# A Nanobody Against a Strand Edge and a Short Helix

An exposed β-strand asks a binding partner for backbone hydrogen bonds in precise register, while a hydrophobic patch bordered by charges asks for a matching shape and well-placed polar groups. The site studied here, on an AbrB/MazE/SpoVT family DNA-binding domain-containing protein from Clostridium, posed both problems to a single nanobody. All structures and binding effects described here, however plausible, were computed rather than measured.

Target sequence: MEKILAEKRINISFYKRKNGALVTTLYLPPKWLEVIGITENERECFFYIEDKAIKISKEKQSEEAKEKTISFSKTSTKTYLNNKWLEYLGVSEDERSCIIELRKKDITLVKDNGRDILDI

Starting nanobody: QWQLVESGGGLVQAGGSLRLSCTASGFTNPIGASGWYRQTAGNEREWVALISPKGIIRYADSVKGRFTISRDNAKNTVYLQMNSLKPEDTAVYYCTALYKDDDVDLVLYWGQGTPVTVSS

This is the structural model for those sequences.
């Protein structure tokens, strides 16, 4: 596994539509996206799930990877997540805390099961 | 720009001592909670010692009484004094530090790791 350069705790944003459907949003630091080659001018990337983690990378890393485009706005940089993938990770409206980990070629999202240094 | 620079690792005989240092450079503000993790091949990283900016200290049970963590806030440096070393202490030791910059995000940064080998 490549070395982790940085990590931070984040909450997945949940919004319930009038028809009851949940829309889930991950907000991403633009500086981290830039490290892995994703910018406002090169927004295309790939999302895949591996080992109870959602991974985001500029290059396709598996045949099951889904091509996506990161949304850049004046106030935020974000993407929508697959609710079934979040459910598989154990992430829900009541347990929405996650960790994003920055590596040289990917950003990895995992469920927040606690980090000793973050909780001290 | 920013980095955590580890030093002090190496080869030492069982019963010996090593002092690890980790200096945070390129940070304009003081580092927050910091500590040391270690990793052996094929295993997950495990925490070893943690220290908060207010001086709260925690040790893993396997190192209590043998390892001492300290910090010098003026130098942005964290130390791990490792005494009575055992072959089981052989690992790559990673410095970590929490840092909040002017962008208001709290991020956990990781060093590159310093190998420690304890021979019998």
């Amino acid at each position: 596994m490549e070395k982790i350069l940085a990590e931070k705790r984040i909450n997945i944003s949940f919004y319930k539509r009038k028809n009851g459907a949940l829309v889930t949003t991950l907000y991403l630091p633009p500086k981290w996206l830039e490290v892995i080659g994703i910018t406002e001018n090169e927004r295309e990337c790939f999302f895949y799930i591996e080992d109870k983690a959602i991974k985001i990378s500029k290059e396709k890393q598996s045949e099951e990877a889904k091509e996506k485009t990161i949304s850049f706005s004046k106030t935020s940089t974000k993407t929508y997540l697959n609710n079934k993938w979040l459910e598989y990770l154990g992430v829900s409206e009541d347990e929405r805390s996650c960790i994003i980990e920055l590596r040289k070629k990917d950003i990895t999202l995992v469920k927040d099961n606690g980090r000793d240094i973050l909780d001290i | 720009q920013w980095q955590l620079v580890e030093s002090g690792g190496g080869l030492v005989q069982a019963g010996g001592s090593l002092r690890l240092s980790c200096t945070a450079s390129g940070f304009t503000n003081p580092i927050g909670a910091s500590g040391w993790y270690r990793q052996t091949a094929g295993n997950e990283r495990e925490w070893v010692a943690l220290i908060s900016p207010k001086g709260i200290i925690r040790y893993a049970d396997s190192v209590k009484g043998r390892f001492t963590i300290s910090r010098d806030n003026a130098k942005n440096t964290v130390y791990l004094q490792m005494n009575s070393l055992k072959p089981e202490d052989t690992a790559v030791y990673y410095c970590t530090a929490l840092y909040k910059d002017d962008d208001v995000d709290l991020v956990l940064y990781w060093g590159q790791g310093t190998p420690v080998t304890v021979s019998s």

Residues are numbered sequentially along each chain, without an antibody numbering scheme. In the starting model, binder L108 and W110 made backbone hydrogen bonds with E7 and L5 of the target's strand. Binder W47, L50 and L98 covered the target's helical D116, I117 and L118, with the target's loop residue I120 nearby. Each mutant was compared with the working design, the best variant up to that point.

## The face against the helix

When L98V was put into the binder, predicted affinity for the target rose. Leucine at this CDR3 position had rested against target I117 and L118, and valine kept both partners. The shorter, β-branched side chain may have fitted the hydrophobic patch with less strain, although the contacts alone did not explain the gain. L98V was carried forward.

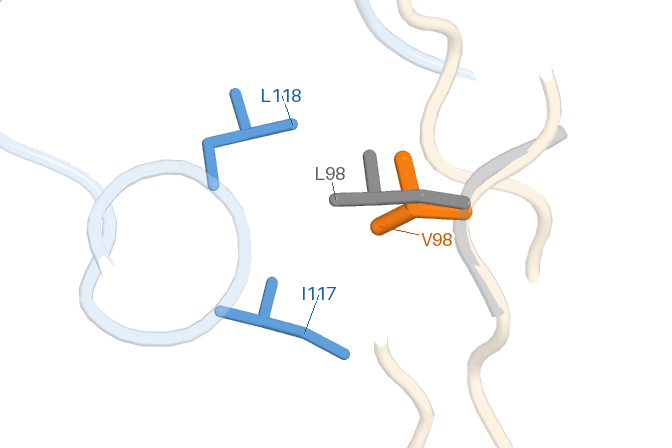
L98V beside target I117 and L118, with the old side chain in gray, the new one in orange and target residues in blue. Each close-up shows one of several predicted models, with close polar atoms joined by dashes; a bond that most other predictions lack is treated as absent in the text.

Variant S34I behaved in the calculations as a severely compromised binder. The CDR1 serine had only grazed target I117, and isoleucine found no lasting contact. The nanobody shifted: its W47 and L50 left target D116, while its E44 gained a hydrogen bond to target N113. A branched side chain may have disturbed the way this face seated itself. Serine stayed.

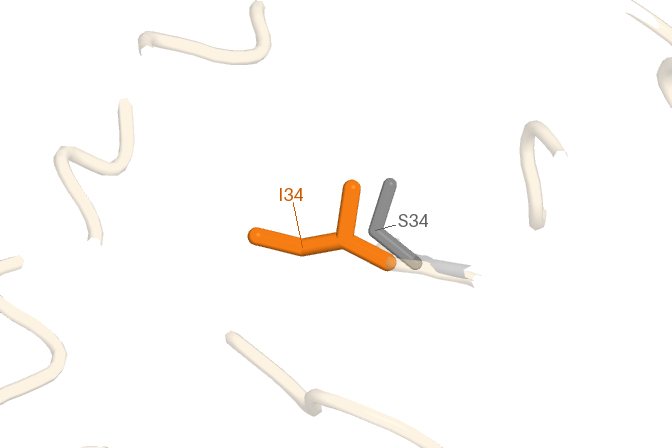
S34I, with the old binder laid onto the new pose and no target residue close enough to draw.

The R58F change seemed to hurt predicted binding badly. Arginine, in CDR2, had formed a salt bridge with target D116 and lain against target I120. With phenylalanine, the nanobody could not be placed reliably. An aromatic ring offers nonpolar surface but no positive charge, so the missing ion pair was a plausible cause.

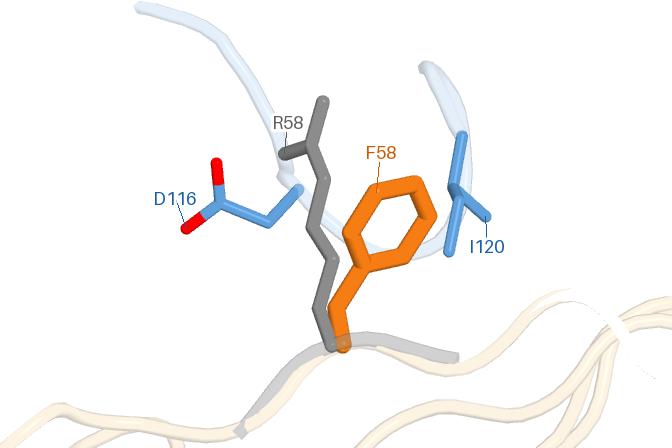
R58F laid onto the earlier design's pose, beside target D116 and I120.

Given S34F, the binder was expected to bind the target about as well as before. Phenylalanine brushed target I117 as lightly as serine had, although binder W47 lost its hydrogen bond and packing with target D116. Since this large ring was tolerated, bulk alone could not explain the isoleucine result, and branching next to the backbone seemed a likelier cause. The substitution was not kept.

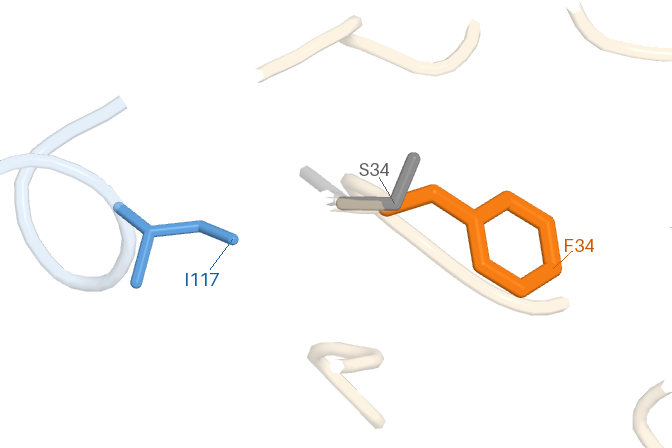
S34F beside target I117.

With R58L in the binder, computed affinity fell steeply. Leucine could in principle have replaced arginine's aliphatic contact with target I120, but it could not pair with the carboxylate of target D116. No dependable binding arrangement emerged, suggesting that hydrophobic contact was insufficient here.

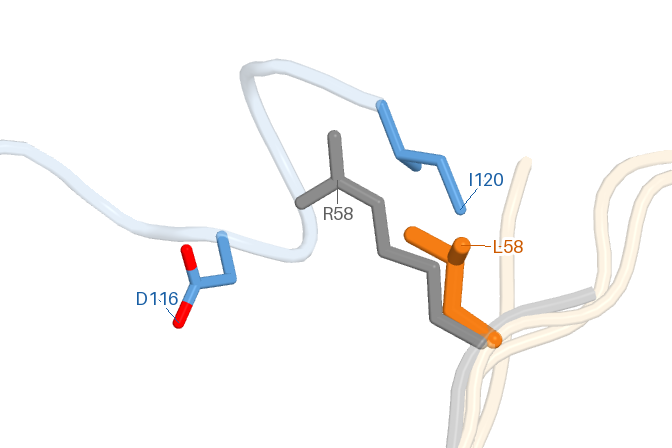
R58L superimposed on the earlier design's pose, with target D116 and I120.

Variant R58N was modelled as a much poorer binder, again without a trustworthy placement. Asparagine can donate hydrogen bonds, but it is neutral and much shorter than the arginine that had reached target D116 and I120. Aromatic, aliphatic and polar replacements had all fared badly, pointing to a need for arginine's charge, reach or both. Binder R58 was retained.

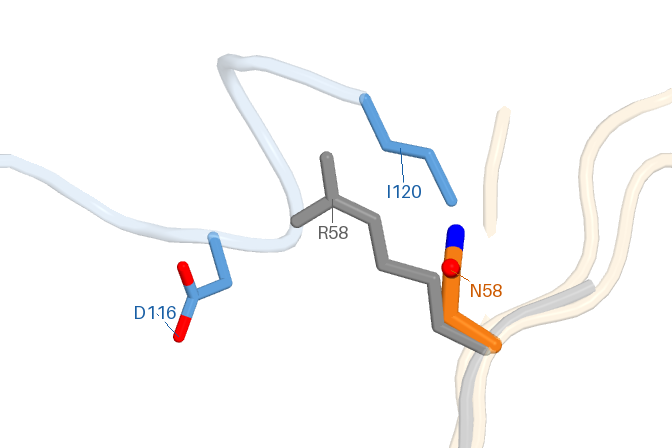
R58N laid onto the earlier design's pose, near target D116 and I120.

## CDR3 along the strand, and CDR1 nearby

The Y109I change appeared to do great harm to predicted binding. The CDR3 tyrosine had lain against target A6, between the binder residues that hydrogen-bonded to the strand's backbone. The isoleucine mutant had no well-defined position on the target. The broad ring may have supported the strand pairing in a way that a compact side chain could not. Tyrosine stayed.

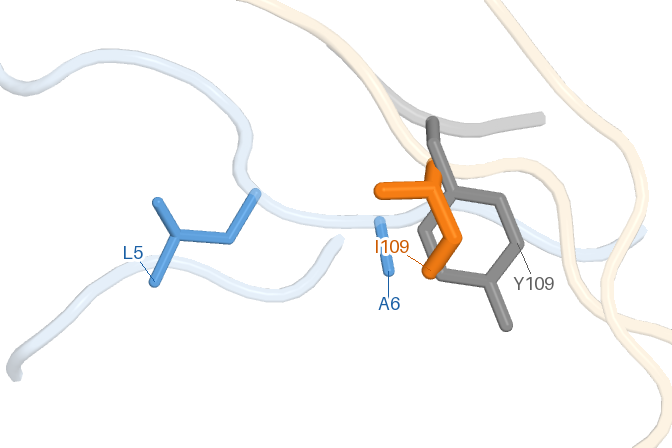
Y109I beside target L5 and A6.

Given Y99I and V104G together, the binder was predicted to bind the target better. Neither CDR3 position touched the target consistently before or after, so contacts offered no explanation. The loop may have adopted its bound shape more easily, since glycine permits backbone angles that valine disfavors, but neither substitution was tested alone. Both entered the working design.

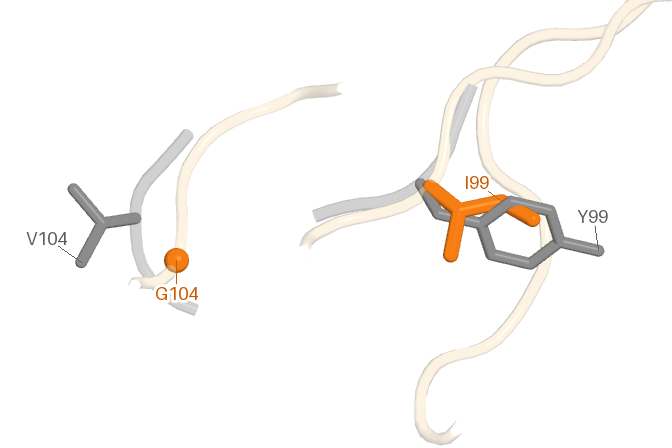
Y99I and V104G, with no target residue near enough to draw.

When G35L was introduced, predicted affinity fell. Glycine at this CDR1 position had scarcely reached target I117, whereas leucine pressed against it. However, binder W47 and L50 lost contact with target D116, and binder R45 came close to the like charge of target R115. The added bulk apparently bought local packing at the expense of the surrounding fit, and glycine was kept.

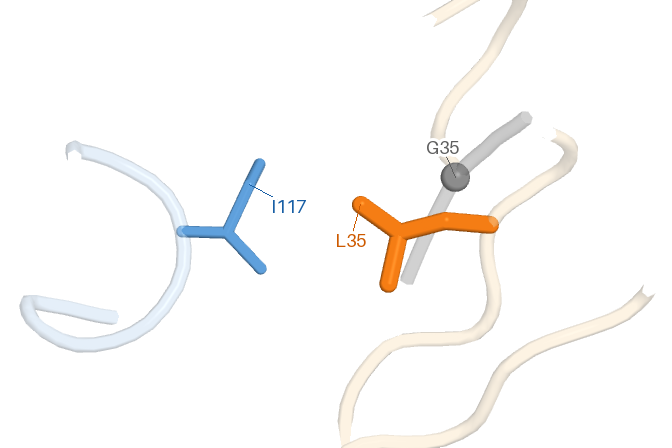
G35L beside target I117.

Variant L106N behaved in the model as an improved binder. Leucine in CDR3 had skimmed target K8, while asparagine made glancing contact with target E7, K8 and L118. The firmer gains lay elsewhere: binder A33 now met target I117 and I120, and binder L108 reached target L118. A smaller, polar residue at this margin may have let neighboring side chains settle onto the hydrophobic patch. L106N was carried forward.

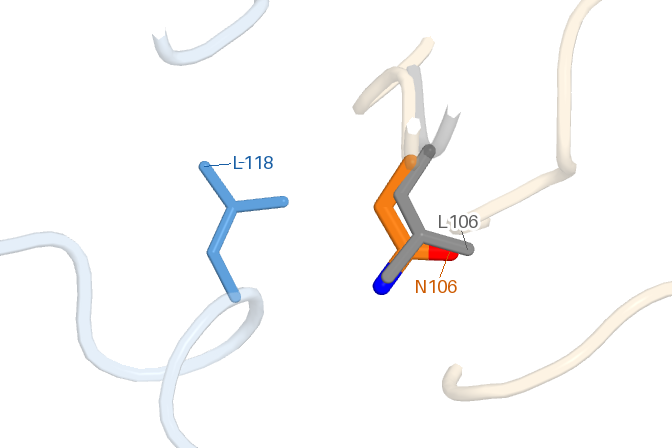
L106N near target L118.

The G35A change seemed to make little difference to predicted binding. Alanine, like glycine, only brushed target I117. Binder W2 and P53 gained contacts with target L102 and I120, respectively, while binder W47 lost target D116 and binder S52 lost target I120. The position apparently had room for a methyl group, though not for leucine. The working design kept glycine.

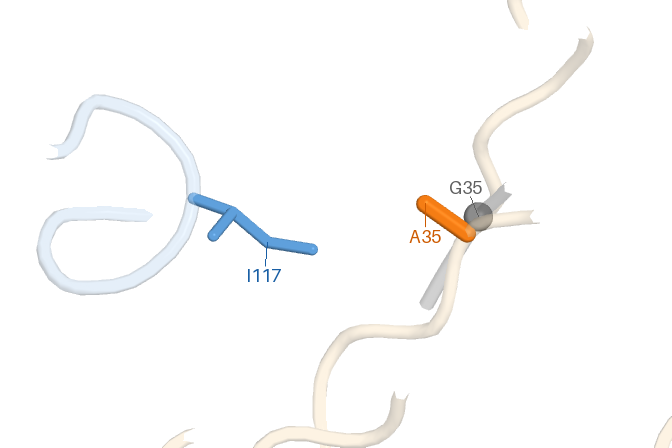
G35A beside target I117.

## The hydrophobic patch and its charged surroundings

Given A33V, the binder was expected to bind the target less well. Valine at this CDR1 position touched target I117 and I120, just as alanine had, but binder S52 lost its contact with target I120. The extra methyl groups may have held the neighboring surface away without adding a new partner. Alanine stayed.

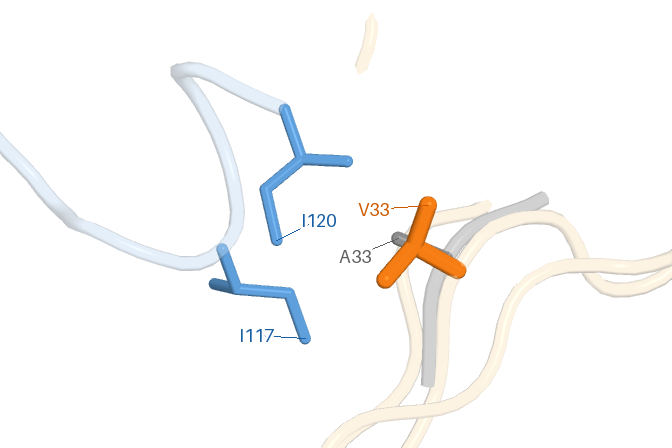
A33V beside target I117 and I120.

When L108K was put into the binder, computed affinity dropped. The CDR3 leucine had spanned both parts of the site, lying against target E7 on the strand and I117 and L118 on the helix. Lysine preserved the backbone hydrogen bond and packing with target E7, but exchanged the helix packing for a hydrogen bond to the backbone of target I117. Binder A33 and W47 lost target I117 and D116, respectively, although binder Y94 gained target K3. A charged tip probably suited this nonpolar patch poorly, and the mutant was set aside.

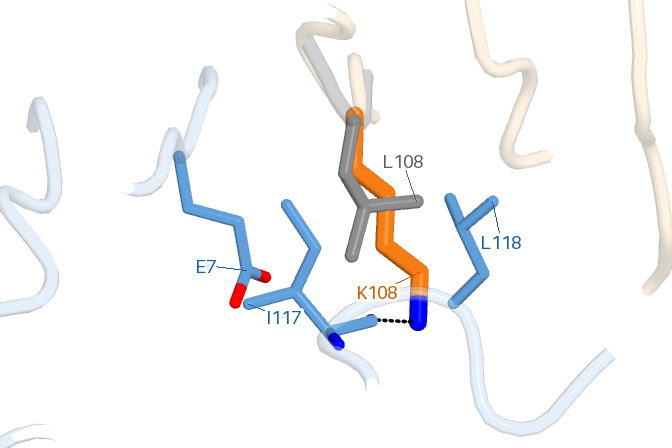
L108K with target E7, I117 and L118.

The variant combining A33L and L108T behaved as a weaker binder in the prediction. Threonine retained the old leucine's partners, target E7, I117 and L118, whereas the new leucine at binder position 33 met target L118 instead of I117 and I120. Binder Y37 and T96 also gained target L118, and binder W2 gained target L102, but binder W47 and L50 lost target D116 and I117, respectively. The rearranged packing apparently fitted less well, though the cost could not be assigned to either substitution. Neither was kept.

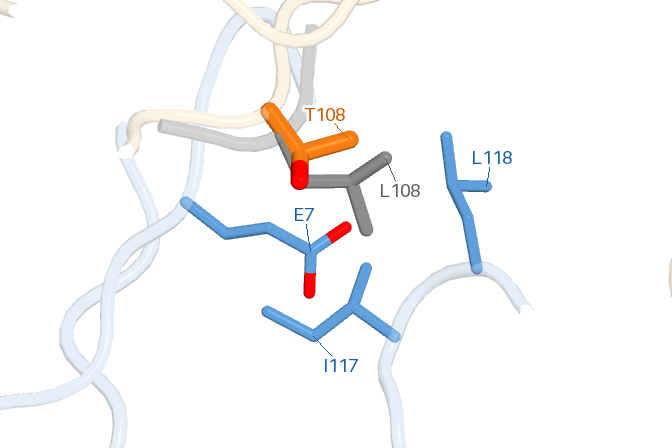
L108T with target E7, I117 and L118.

The T96L change seemed to hurt modelled binding. Threonine at the base of CDR3 had made only marginal contact with target I117, and leucine engaged it more fully. At the same time, binder A33 lost that residue and binder W47 lost target D116. As with G35L, a larger side chain may have crowded a surface that was already covered. Threonine remained.

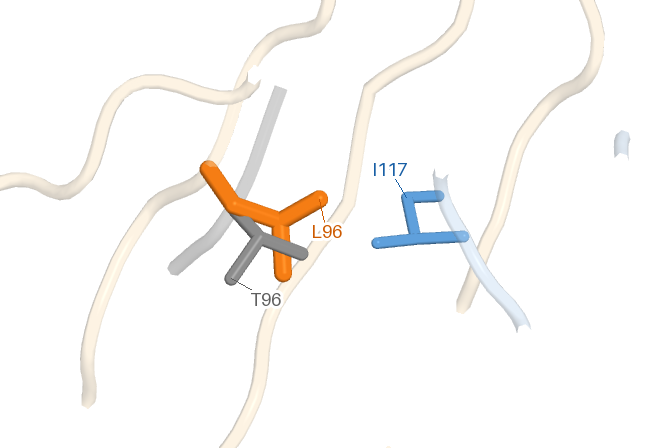
T96L beside target I117.

Given D105Q, the binder was predicted to bind the target much as before. The CDR3 aspartate had lain against target K8 and formed a salt bridge with it. Glutamine kept the packing and supplied a hydrogen bond instead. A neutral polar partner therefore seemed sufficient here, in contrast to the asparagine result at binder position 58. The working design retained aspartate.

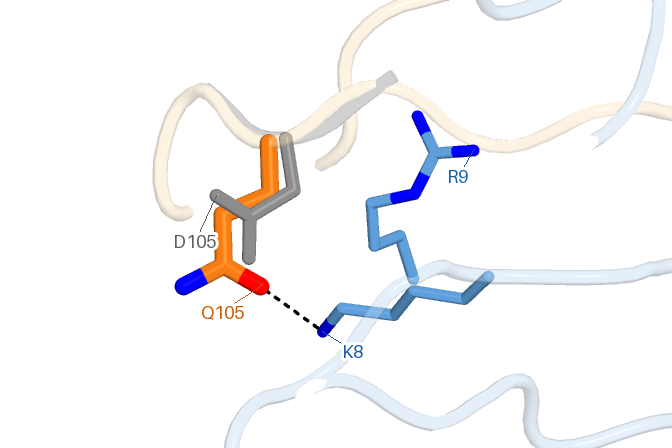
D105Q beside target K8 and R9.

With A33S in the binder, predicted affinity declined. Serine kept alanine's contact with target I120 but lost target I117, and binder W47 parted from target D116. A hydroxyl is costly to bury without a hydrogen-bonding partner. Taken with the valine result, this suggested that the position favored a side chain both small and nonpolar, and alanine stayed.

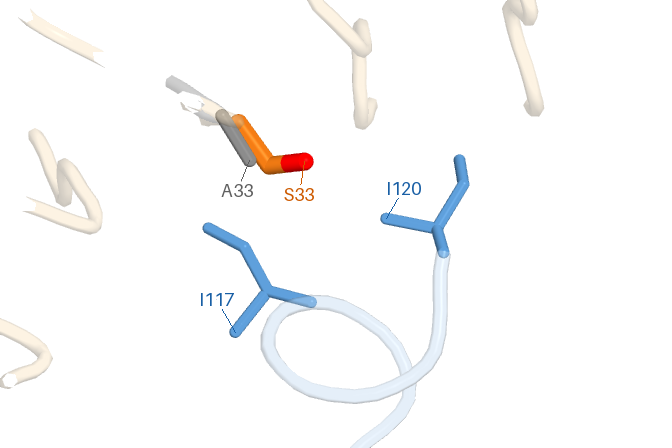
A33S beside target I117 and I120.

Variant L108Q was computed to be a compromised binder. Glutamine maintained the backbone hydrogen bond with target E7 and rested against target E7 and I117, but no longer against L118. Binder A33 and W47 lost target I117 and D116, respectively, while binder W2 gained target L102. Strand pairing had survived every replacement at this position, so leucine's advantage probably lay in its hydrophobic fit to the helix. The substitution was not adopted.

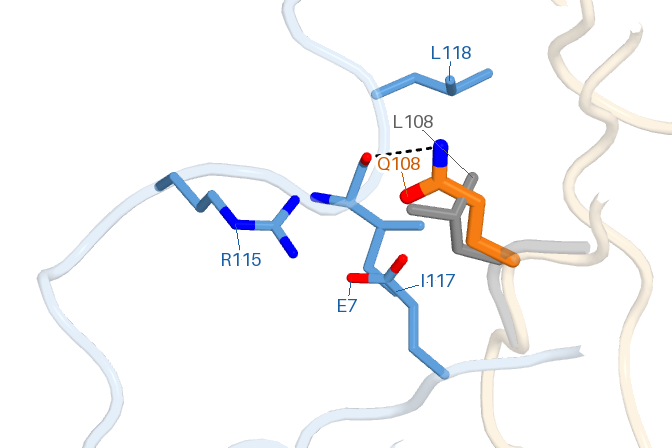
L108Q with target E7, R115, I117 and L118.

## The interface as a whole

The best design carried L98V, Y99I, V104G and L106N. It was predicted to bind far better than the starting nanobody, and its interface was modelled with confidence.

Final nanobody: QWQLVESGGGLVQAGGSLRLSCTASGFTNPIGASGWYRQTAGNEREWVALISPKGIIRYADSVKGRFTISRDNAKNTVYLQMNSLKPEDTAVYYCTAVIKDDDGDNVLYWGQGTPVTVSS

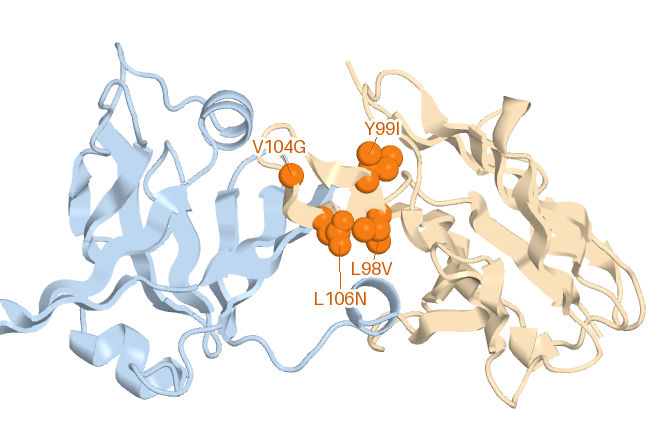
The final complex, with the target in pale blue, the binder in pale orange and the side chains that differ from the start as orange spheres.

Along the strand, the predictions favored backbone pairing through binder L108 and W110, with tyrosine at position 109 against target A6. Acidic binder residues met the nearby lysines, D101 and D105 pairing with target K8 and D102 with target K31, although glutamine served about equally well at 105. Arginine was strongly preferred at binder position 58, even though its salt bridge with target D116 was not among the final model's main contacts. Binder W47 did engage target D116 in that model, but losing this contact accompanied neutral as well as poorer outcomes.

Against target I117, L118 and I120, the predictions favored closely sized nonpolar residues on the binder: alanine at 33, valine at 98 and leucine at 108, with glycine or alanine at 35. At the margins of CDR3, they favored asparagine at 106 and the combination of isoleucine at 99 with glycine at 104, all with little or no direct contact. They argued against isoleucine at 34, polar side chains at 33 or 108, and bulky replacements at 33, 35 or 96, where a larger side chain came with lost contacts among its neighbors.